# Fitting a minibinder to a bacterial DUF4145 protein

Let's begin with a tryptophan. It sits near the amino terminus of our target, a bacterial DUF4145 domain-containing protein, just ahead of a short strand. That strand, a long loop and part of a helix make up most of the site facing our 94-residue minibinder.

Here is the target: MKWDRVFPQGSSRSSLPPEVPDDVASDYKEASVVLPHSPKASAALSRRCLQTVLREAGGYKQYDLAKQIDAALDETDTRKALPLNAHTTLDAIRHIGNFAAHKITDKTTLELIDVEPHEAEFCLDVLDVLFEHYYVRPAQAQRAKDELNKKLVAAGKKPIP

And here is the starting binder: MSEEMKEALNILAEYSGLGKVTAEMMEKVYIYYAIEGDNIKVQIKAPSGFGIGIKVLKSKAEKLLEQLRNAKTSEEATIAFAKFLKEAVEEAKQ

In silico complex, binder last:
Amino acid sequence: MKWDRVFPQGSSRSSLPPEVPDDVASDYKEASVVLPHSPKASAALSRRCLQTVLREAGGYKQYDLAKQIDAALDETDTRKALPLNAHTTLDAIRHIGNFAAHKITDKTTLELIDVEPHEAEFCLDVLDVLFEHYYVRPAQAQRAKDELNKKLVAAGKKPIP
Amino acid sequence: MSEEMKEALNILAEYSGLGKVTAEMMEKVYIYYAIEGDNIKVQIKAPSGFGIGIKVLKSKAEKLLEQLRNAKTSEEATIAFAKFLKEAVEEAKQ
């Protein structure tokens, strides 16, 4: 049985920001490609990708993903801490588990069905938000600083550190 | 929170068997469908762990799917799904 997502409308997962490191991007893309064929394999790849991002970009070196997530959520350094939307999205992933479903049958055309897990899609959506925070936004800030420093130097002024 | 969202959360609590469904639980939702002959399965899920699905005749879900394709927020999508769920259950009781 093939499920199609009707909400939210999908964005392409094949086009990642160039600021995302190659090894991270490779795992993300593989998880995305394999998702319709093996959701379980996709979830494993997505979790591994998330661990790499939290370790290498976030600096959270715990071996256990759950502890890495806790560390990122509890970050007290305001320069490193996740913004509210990323914090909320990452926190929610800790609650991925069995969904409650009730089946109503007999003498009707209506059936309530068991909900199938889509862990990989949740992880990939979390990764999208973390990519913005850890890779895109810092690179944008650095490019803006570099552009300002070019103007300062051209004017005979000292660049900002 | 809108009155429509309050009603939607009450509907979801009733049919999911949970005592309460909160706006926080439904802050971000994902809705999927699967065609199965003349029937269609539609499910709503949240990373919070909430989820419920329903199977109906395809013709009954056409309006819902159009509403969901046009929805801009998780609140709008949740409202549309909950109203559909209530209507489908009430029609099945007839």
């Amino acid at each position: 049985m093939k499920w199609d997502r009707v909400f939210p409308q999908g964005s392409s997962r094949s086009s990642l920001p160039p600021e995302v490191p190659d090894d991270v991007a490779s795992d993300y893309k593989e998880a995305s490609v394999v998702l319709p064929h093996s959701p379980k394999a996709s979830a494993a790849l997505s979790r591994r990708c998330l661990q790499t991002v939290l370790r290498e970009a976030g600096g959270y070196k715990q071996y256990d993903l759950a502890k890495q997530i806790d560390a990122a959520l509890d970050e007290t350094d305001t320069r490193k801490a996740l913004p509210l939307n990323a914090h909320t999205t990452l926190d929610a992933i800790r609650h991925i588990g069995n969904f409650a479903a009730h089946k109503i049958t007999d003498k009707t055309t209506l059936e309530l069905i068991d909900v199938e897990p889509h862990e990989a899609e949740f992880c990939l959506d979390v990764l999208d938000v973390l990519f913005e925070h850890y890779y895109v936004r810092p690179a944008q800030a650095q490019r803006a600083k570099d552009e300002l420093n070019k103007k300062l130097v051209a004017a005979g002024k000292k660049p900002i550190p | 929170m809108s009155e429509e969202m309050k009603e939607a959360l009450n509907i979801l609590a009733e049919y999911s068997g949970l005592g309460k469904v909160t706006a926080e639980m439904m802050e971000k939702v994902y809705i999927y469908y699967a065609i199965e002959g003349d029937n269609i399965k539609v499910q709503i899920k949240a990373p919070s762990g909430f989820g419920i699905g329903i199977k109906v005749l395809k013709s009954k879900a056409e309006k819902l799917l159009e509403q969901l394709r046009n929805a801009k927020t998780s609140e709008e999508a949740t409202i549309a799904f909950a109203k559909f769920l209530k209507e489908a259950v009430e029609e099945a009781k007839q």

The binder's first strand pairs with the target strand that follows our tryptophan, W3. Its second strand lies against target W3 and residues from I113 to H118, and its third makes backbone hydrogen bonds with target E111 and I113.

Every structure here, and every gain, loss or tie, is computed rather than measured. Substitutions are always in the binder, and each mutant is built on the best design so far.

## 1. L68E

The model says L68E weakens the interface with the target. Binder L68, in the second helix, rests on target V6, and with glutamate there the complex cannot be placed reliably. The likely trouble is a charge pressed against a hydrocarbon side chain. We keep leucine.

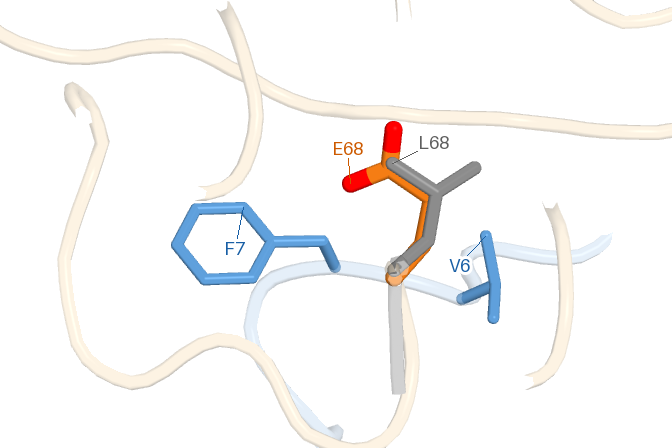
L68E beside target V6 and F7, with the old side chain gray, the new one orange and target residues blue. Only one of the repeated predictions is pictured each time, with dashes for its possible hydrogen bonds; the discussion ignores those that don't recur across predictions.

## 2. Y32A, G49M and I54A

With Y32A, G49M and I54A, the binder is expected to bind less tightly. Binder Y32, on the first strand, covers target W3, D4 and R5 and hydrogen-bonds to E121. On the third strand, G49 grazes target F99 and A100, while I54 meets target L110 and L112. The mutant gives no trustworthy structure. Trimming two large side chains plausibly costs packing, but we cannot separate the three effects.

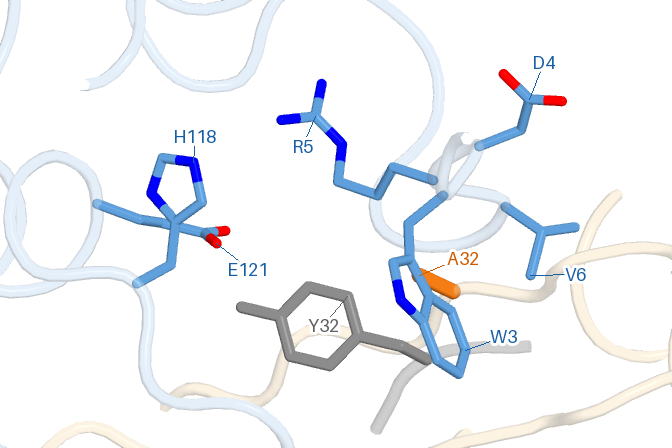
Y32A among target W3, D4, R5 and E121.

## 3. S16A, G19L and A46S

The predicted affinity conferred by S16A, G19L and A46S trails that of the best design so far. Binder S16, in the first helix, only brushes target H102, and A46, in the second strand, does the same to target F122. The binder's loop residue G19 has no lasting partner. The mutant's placement is uncertain, and such thin contacts don't explain the loss.

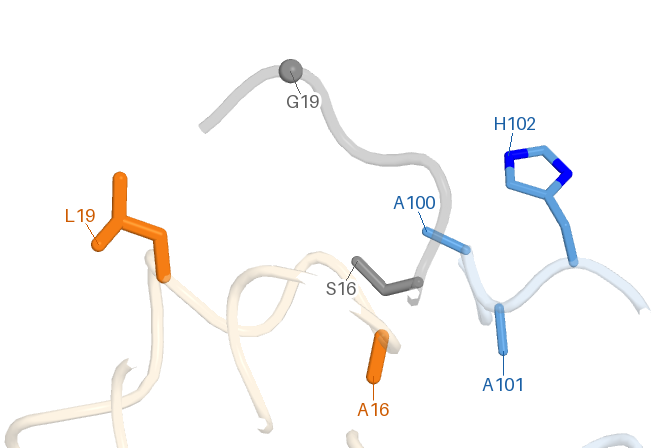
S16A and G19L with target A100, A101 and H102.

## 4. A34V

Swapped into the best design so far, A34V does not appreciably alter predicted binding. This first-strand alanine touches target M1 and W3, and valine reaches K2 as well. Elsewhere, binder Y30 picks up target E121 while binder A92 loses target L110. There seems to be room for valine but no net reward, so alanine stays.

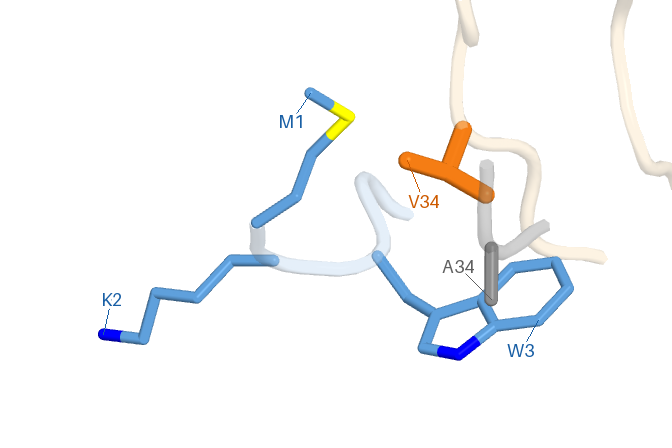
A34V next to target M1, K2 and W3.

## 5. I54M

According to the model, I54M leaves the interface about as strong as before. Methionine keeps the contact with target L110 and gives up L112, which suggests that second contact is dispensable. Notice that the hydrogen bond from binder Y32 to target E121 also disappears without evident cost.

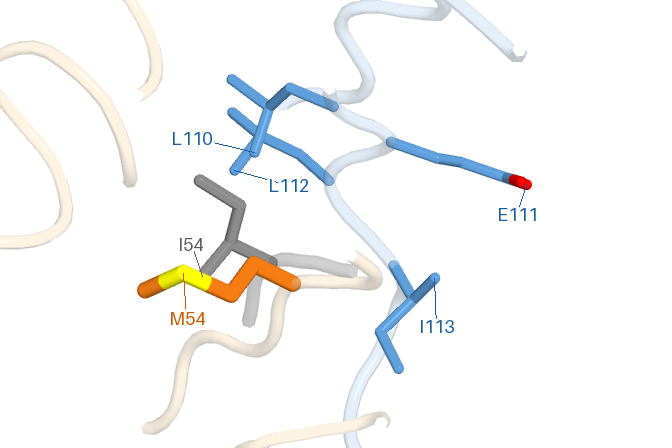
I54M along target residues L110 to I113.

## 6. A46W

With A46W, we expect the binder to hold on about as tightly. For all its size, tryptophan only skims target F122, just as alanine does, so its bulk probably lies outside the interface. Binder F50 and V56 gain contacts with target F99 and L110, respectively, without changing the verdict.

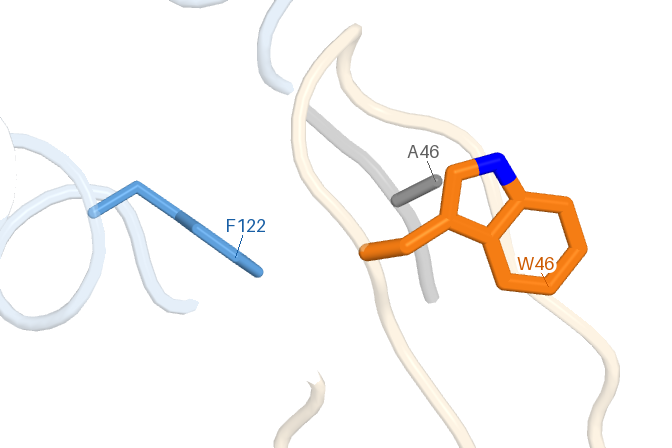
A46W near target F122.

## 7. Y30I, A34V and L65Y

The computed affinity with Y30I, A34V and L65Y falls far below that of the best design so far. Binder Y30, on the first strand, spreads over target R5, P8 and F122 and hydrogen-bonds to D125. Binder L65, in the second helix, sits against target V6. No dependable complex emerges for the mutant. Since A34V is neutral alone, suspicion falls on the lost ring at position 30, crowding at position 65, or both.

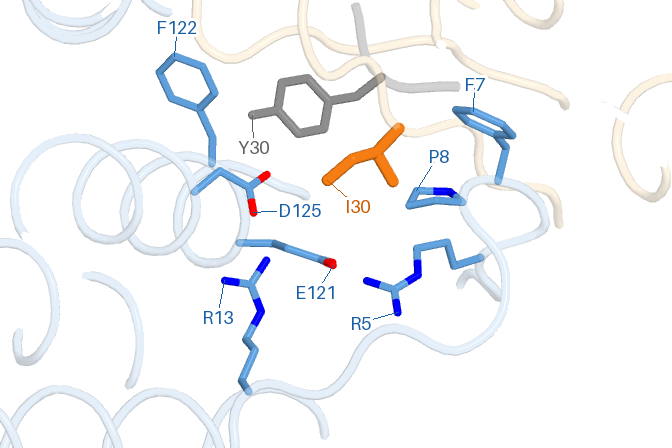
Y30I amid target R5, P8, F122 and D125.

## 8. Q43F, I54L and T73N

Introducing Q43F, I54L and T73N makes little difference to modelled binding. On the second strand, phenylalanine keeps glutamine's contact with target W3 and trades target V115 for I113. Binder L54 has no steady partner, and loop position 73 stays at the fringe of target F7. Binder S48 gains a backbone hydrogen bond with target F99, while binder K45 loses its bond to target E116. Gains and losses may cancel, and we carry nothing forward.

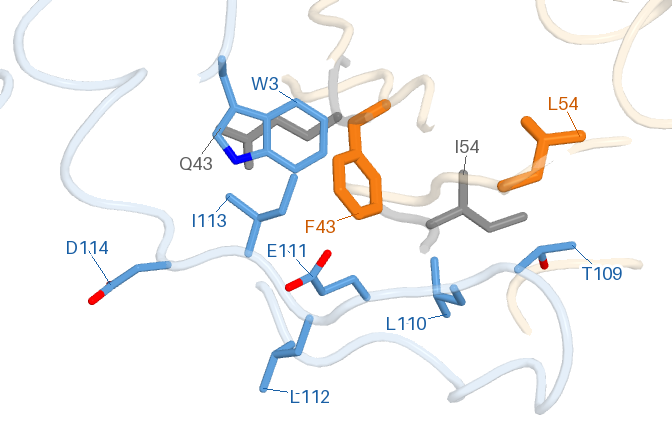
Q43F and I54L with target W3 and the loop from T109 to D114.

## 9. E36L

The model finds that E36L leaves interface strength essentially intact. On the first strand, leucine settles against target M1, which glutamate hardly reaches, and two nonpolar side chains make a sensible pair. But binder P47 shifts from target F122 to target T89 and V129, and binder Y30 loses target F122 and its hydrogen bond to D125. That rearrangement may offset any benefit.

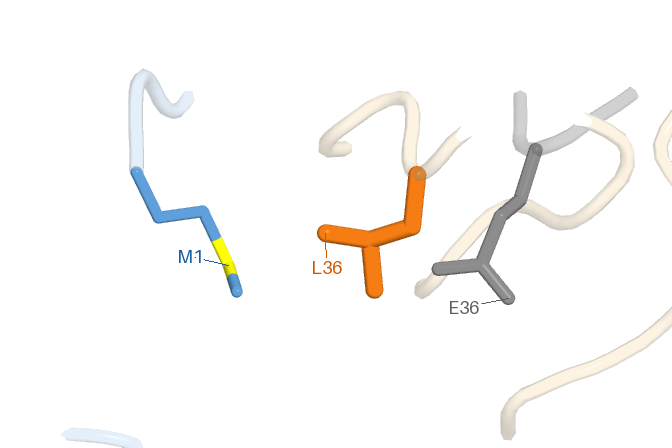
E36L beside target M1.

## 10. I54V, V56R and L68I

With I54V, V56R and L68I, binding is expected to be about as tight. Binder V54 still touches target L110, though not L112, and R56, on the same strand, loses valine's faint contact with target L110. Binder I68 keeps target V6, and its neighbour R69 gains target V6 and Q9. Set beside L68E, this suggests position 68 needs nonpolar character more than an exact shape.

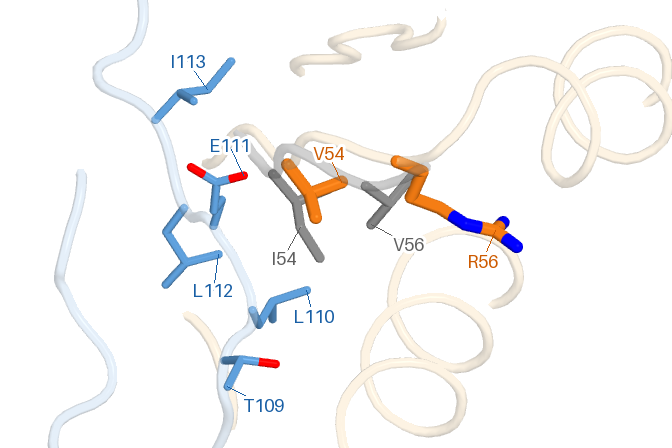
I54V and V56R by target residues T109 to I113.

## 11. G53F

The affinity predicted for G53F lags far behind that of the best design so far. Binder G53, on the third strand, bonds backbone to backbone with target I113, and with phenylalanine the model finds no convincing arrangement. Having no side chain, glycine presumably lets the two chains approach more closely than a ring would allow.

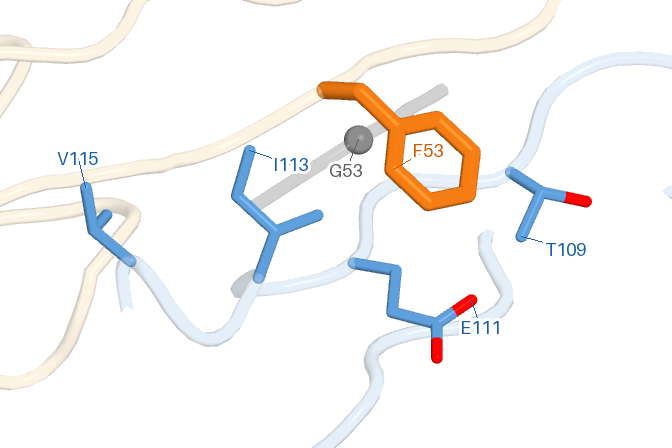
G53F among target T109, E111, I113 and V115.

## 12. Y15R, Y32F and A71L

Swapping in Y15R, Y32F and A71L leaves computed binding much as it was. In the first helix, Y15 only grazes target L112, whereas arginine forms a salt bridge with target D106. Loop position 71 touches target F7 either way. Binder F32 cannot hydrogen-bond to target E121, but it keeps tyrosine's packing and adds target H118. Together with mutant 5, this hints that the ring matters more than its hydroxyl.

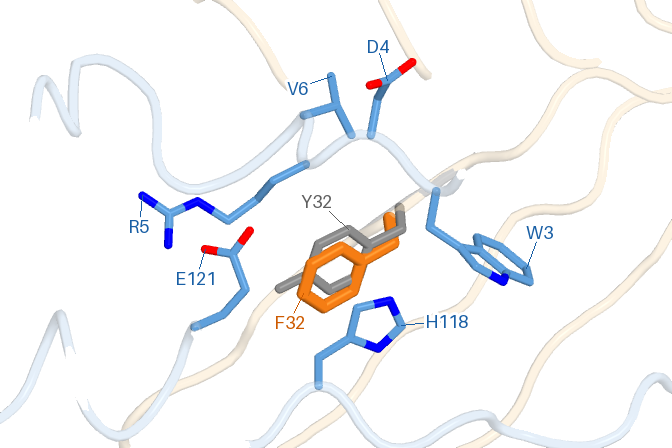
Y32F with target W3, D4, R5, H118 and E121.

## 13. A34Q, E36G and A92L

The model says A34Q, E36G and A92L neither clearly strengthen nor weaken the interface. Binder Q34 retains target M1 and W3, while G36 drops a marginal contact with target M1. Binder L92, in the third helix, keeps target L110 and adds K107. These positions appear permissive, and the starting sequence remains the best design so far.

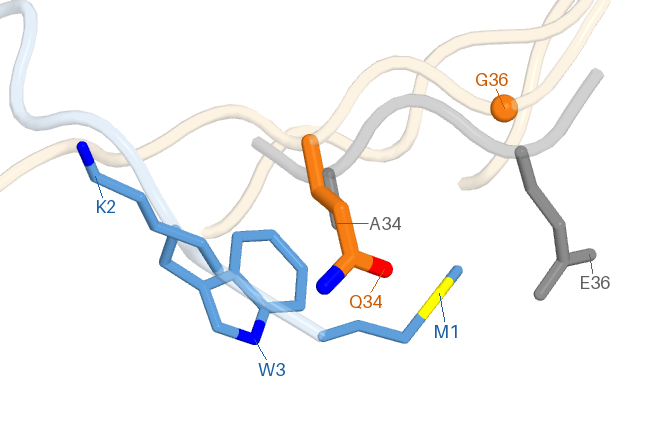
A34Q and E36G near target M1, K2 and W3.

## 14. Y15L, E27N and I54L

With Y15L, E27N and I54L, the binder is expected to bind more tightly. Position 15 exchanges a glancing contact with target L112 for equally light ones with I104 and T105. Loop position 27 loses its slight touch on target T88. Binder L54 holds target L110 but not L112, and binder A88 now meets L110 too.

These modest shifts don't clearly explain the gain. I54L also appears in the neutral mutant 8, and none of the three is tested alone, so none can claim the credit. We carry all three forward.

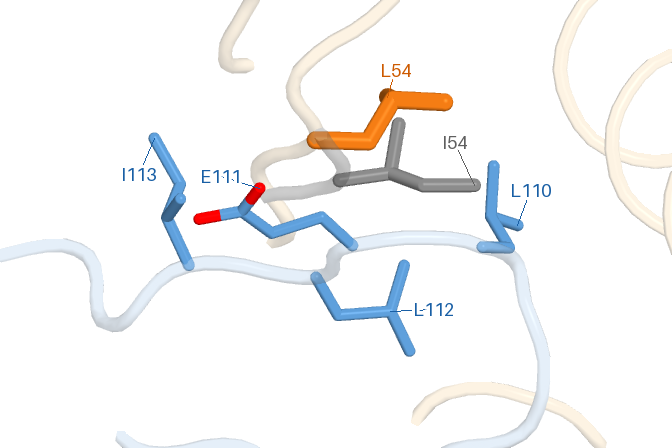
I54L against the target loop from L110 to I113.

## 15. K45E

The predicted affinity conferred by K45E far exceeds that of the best design so far. On the second strand, lysine lies along target V115, P117 and H118 and hydrogen-bonds to the backbone of E116. Glutamate keeps that packing, adds target F122, and bonds instead to both the backbone and side chain of H118. Elsewhere, binder K28 gains a salt bridge with target D125, binder Y30 a hydrogen bond to target R13, and binder Q43 a contact with target E116.

Why might reversing a charge help? A carboxylate can accept hydrogen bonds from a backbone amide and a histidine, which lysine's charged amine cannot do. That local fit seems to outweigh the acidic target residues nearby. We keep the glutamate.

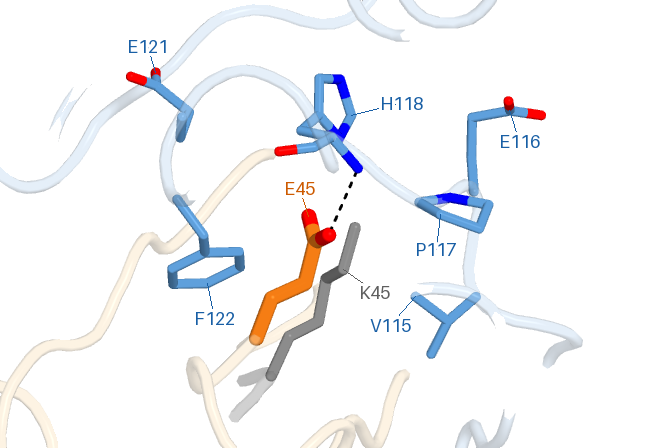
K45E with target V115, E116, P117, H118 and F122.

## What this target wants

The best design overall carries Y15L, E27N, K45E and I54L, and is predicted to bind far better than the start.

Here is its sequence: MSEEMKEALNILAELSGLGKVTAEMMNKVYIYYAIEGDNIKVQIEAPSGFGIGLKVLKSKAEKLLEQLRNAKTSEEATIAFAKFLKEAVEEAKQ

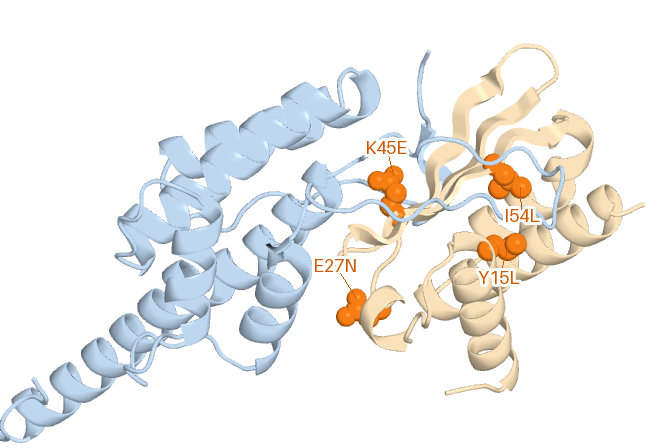
The whole final complex, with the target pale blue, the binder pale orange and side chains that differ from the start as orange spheres.

So what should you take home? The predictions favor a binder that pairs its backbone with the target in two places: binder I31 and Y33 along target D4 to F7, and binder G53 and K55 along target I113 and E111. Between them, the clearest preference is for glutamate at binder position 45, hydrogen-bonding to target H118.

They also favor glycine at binder position 53 and an aliphatic side chain at 68, against target V6. Aromatic rings at 30 and 32 look valuable, though that evidence comes from combined substitutions, as does the support for L15, N27 and L54. Position 54 accepts several nonpolar side chains near target L110, while extra bulk at 34 or 46 brings no predicted gain.

Above all, the predictions argue against a bulky residue at binder position 53 or a negative charge at 68, and more tentatively against removing the rings at 30 and 32.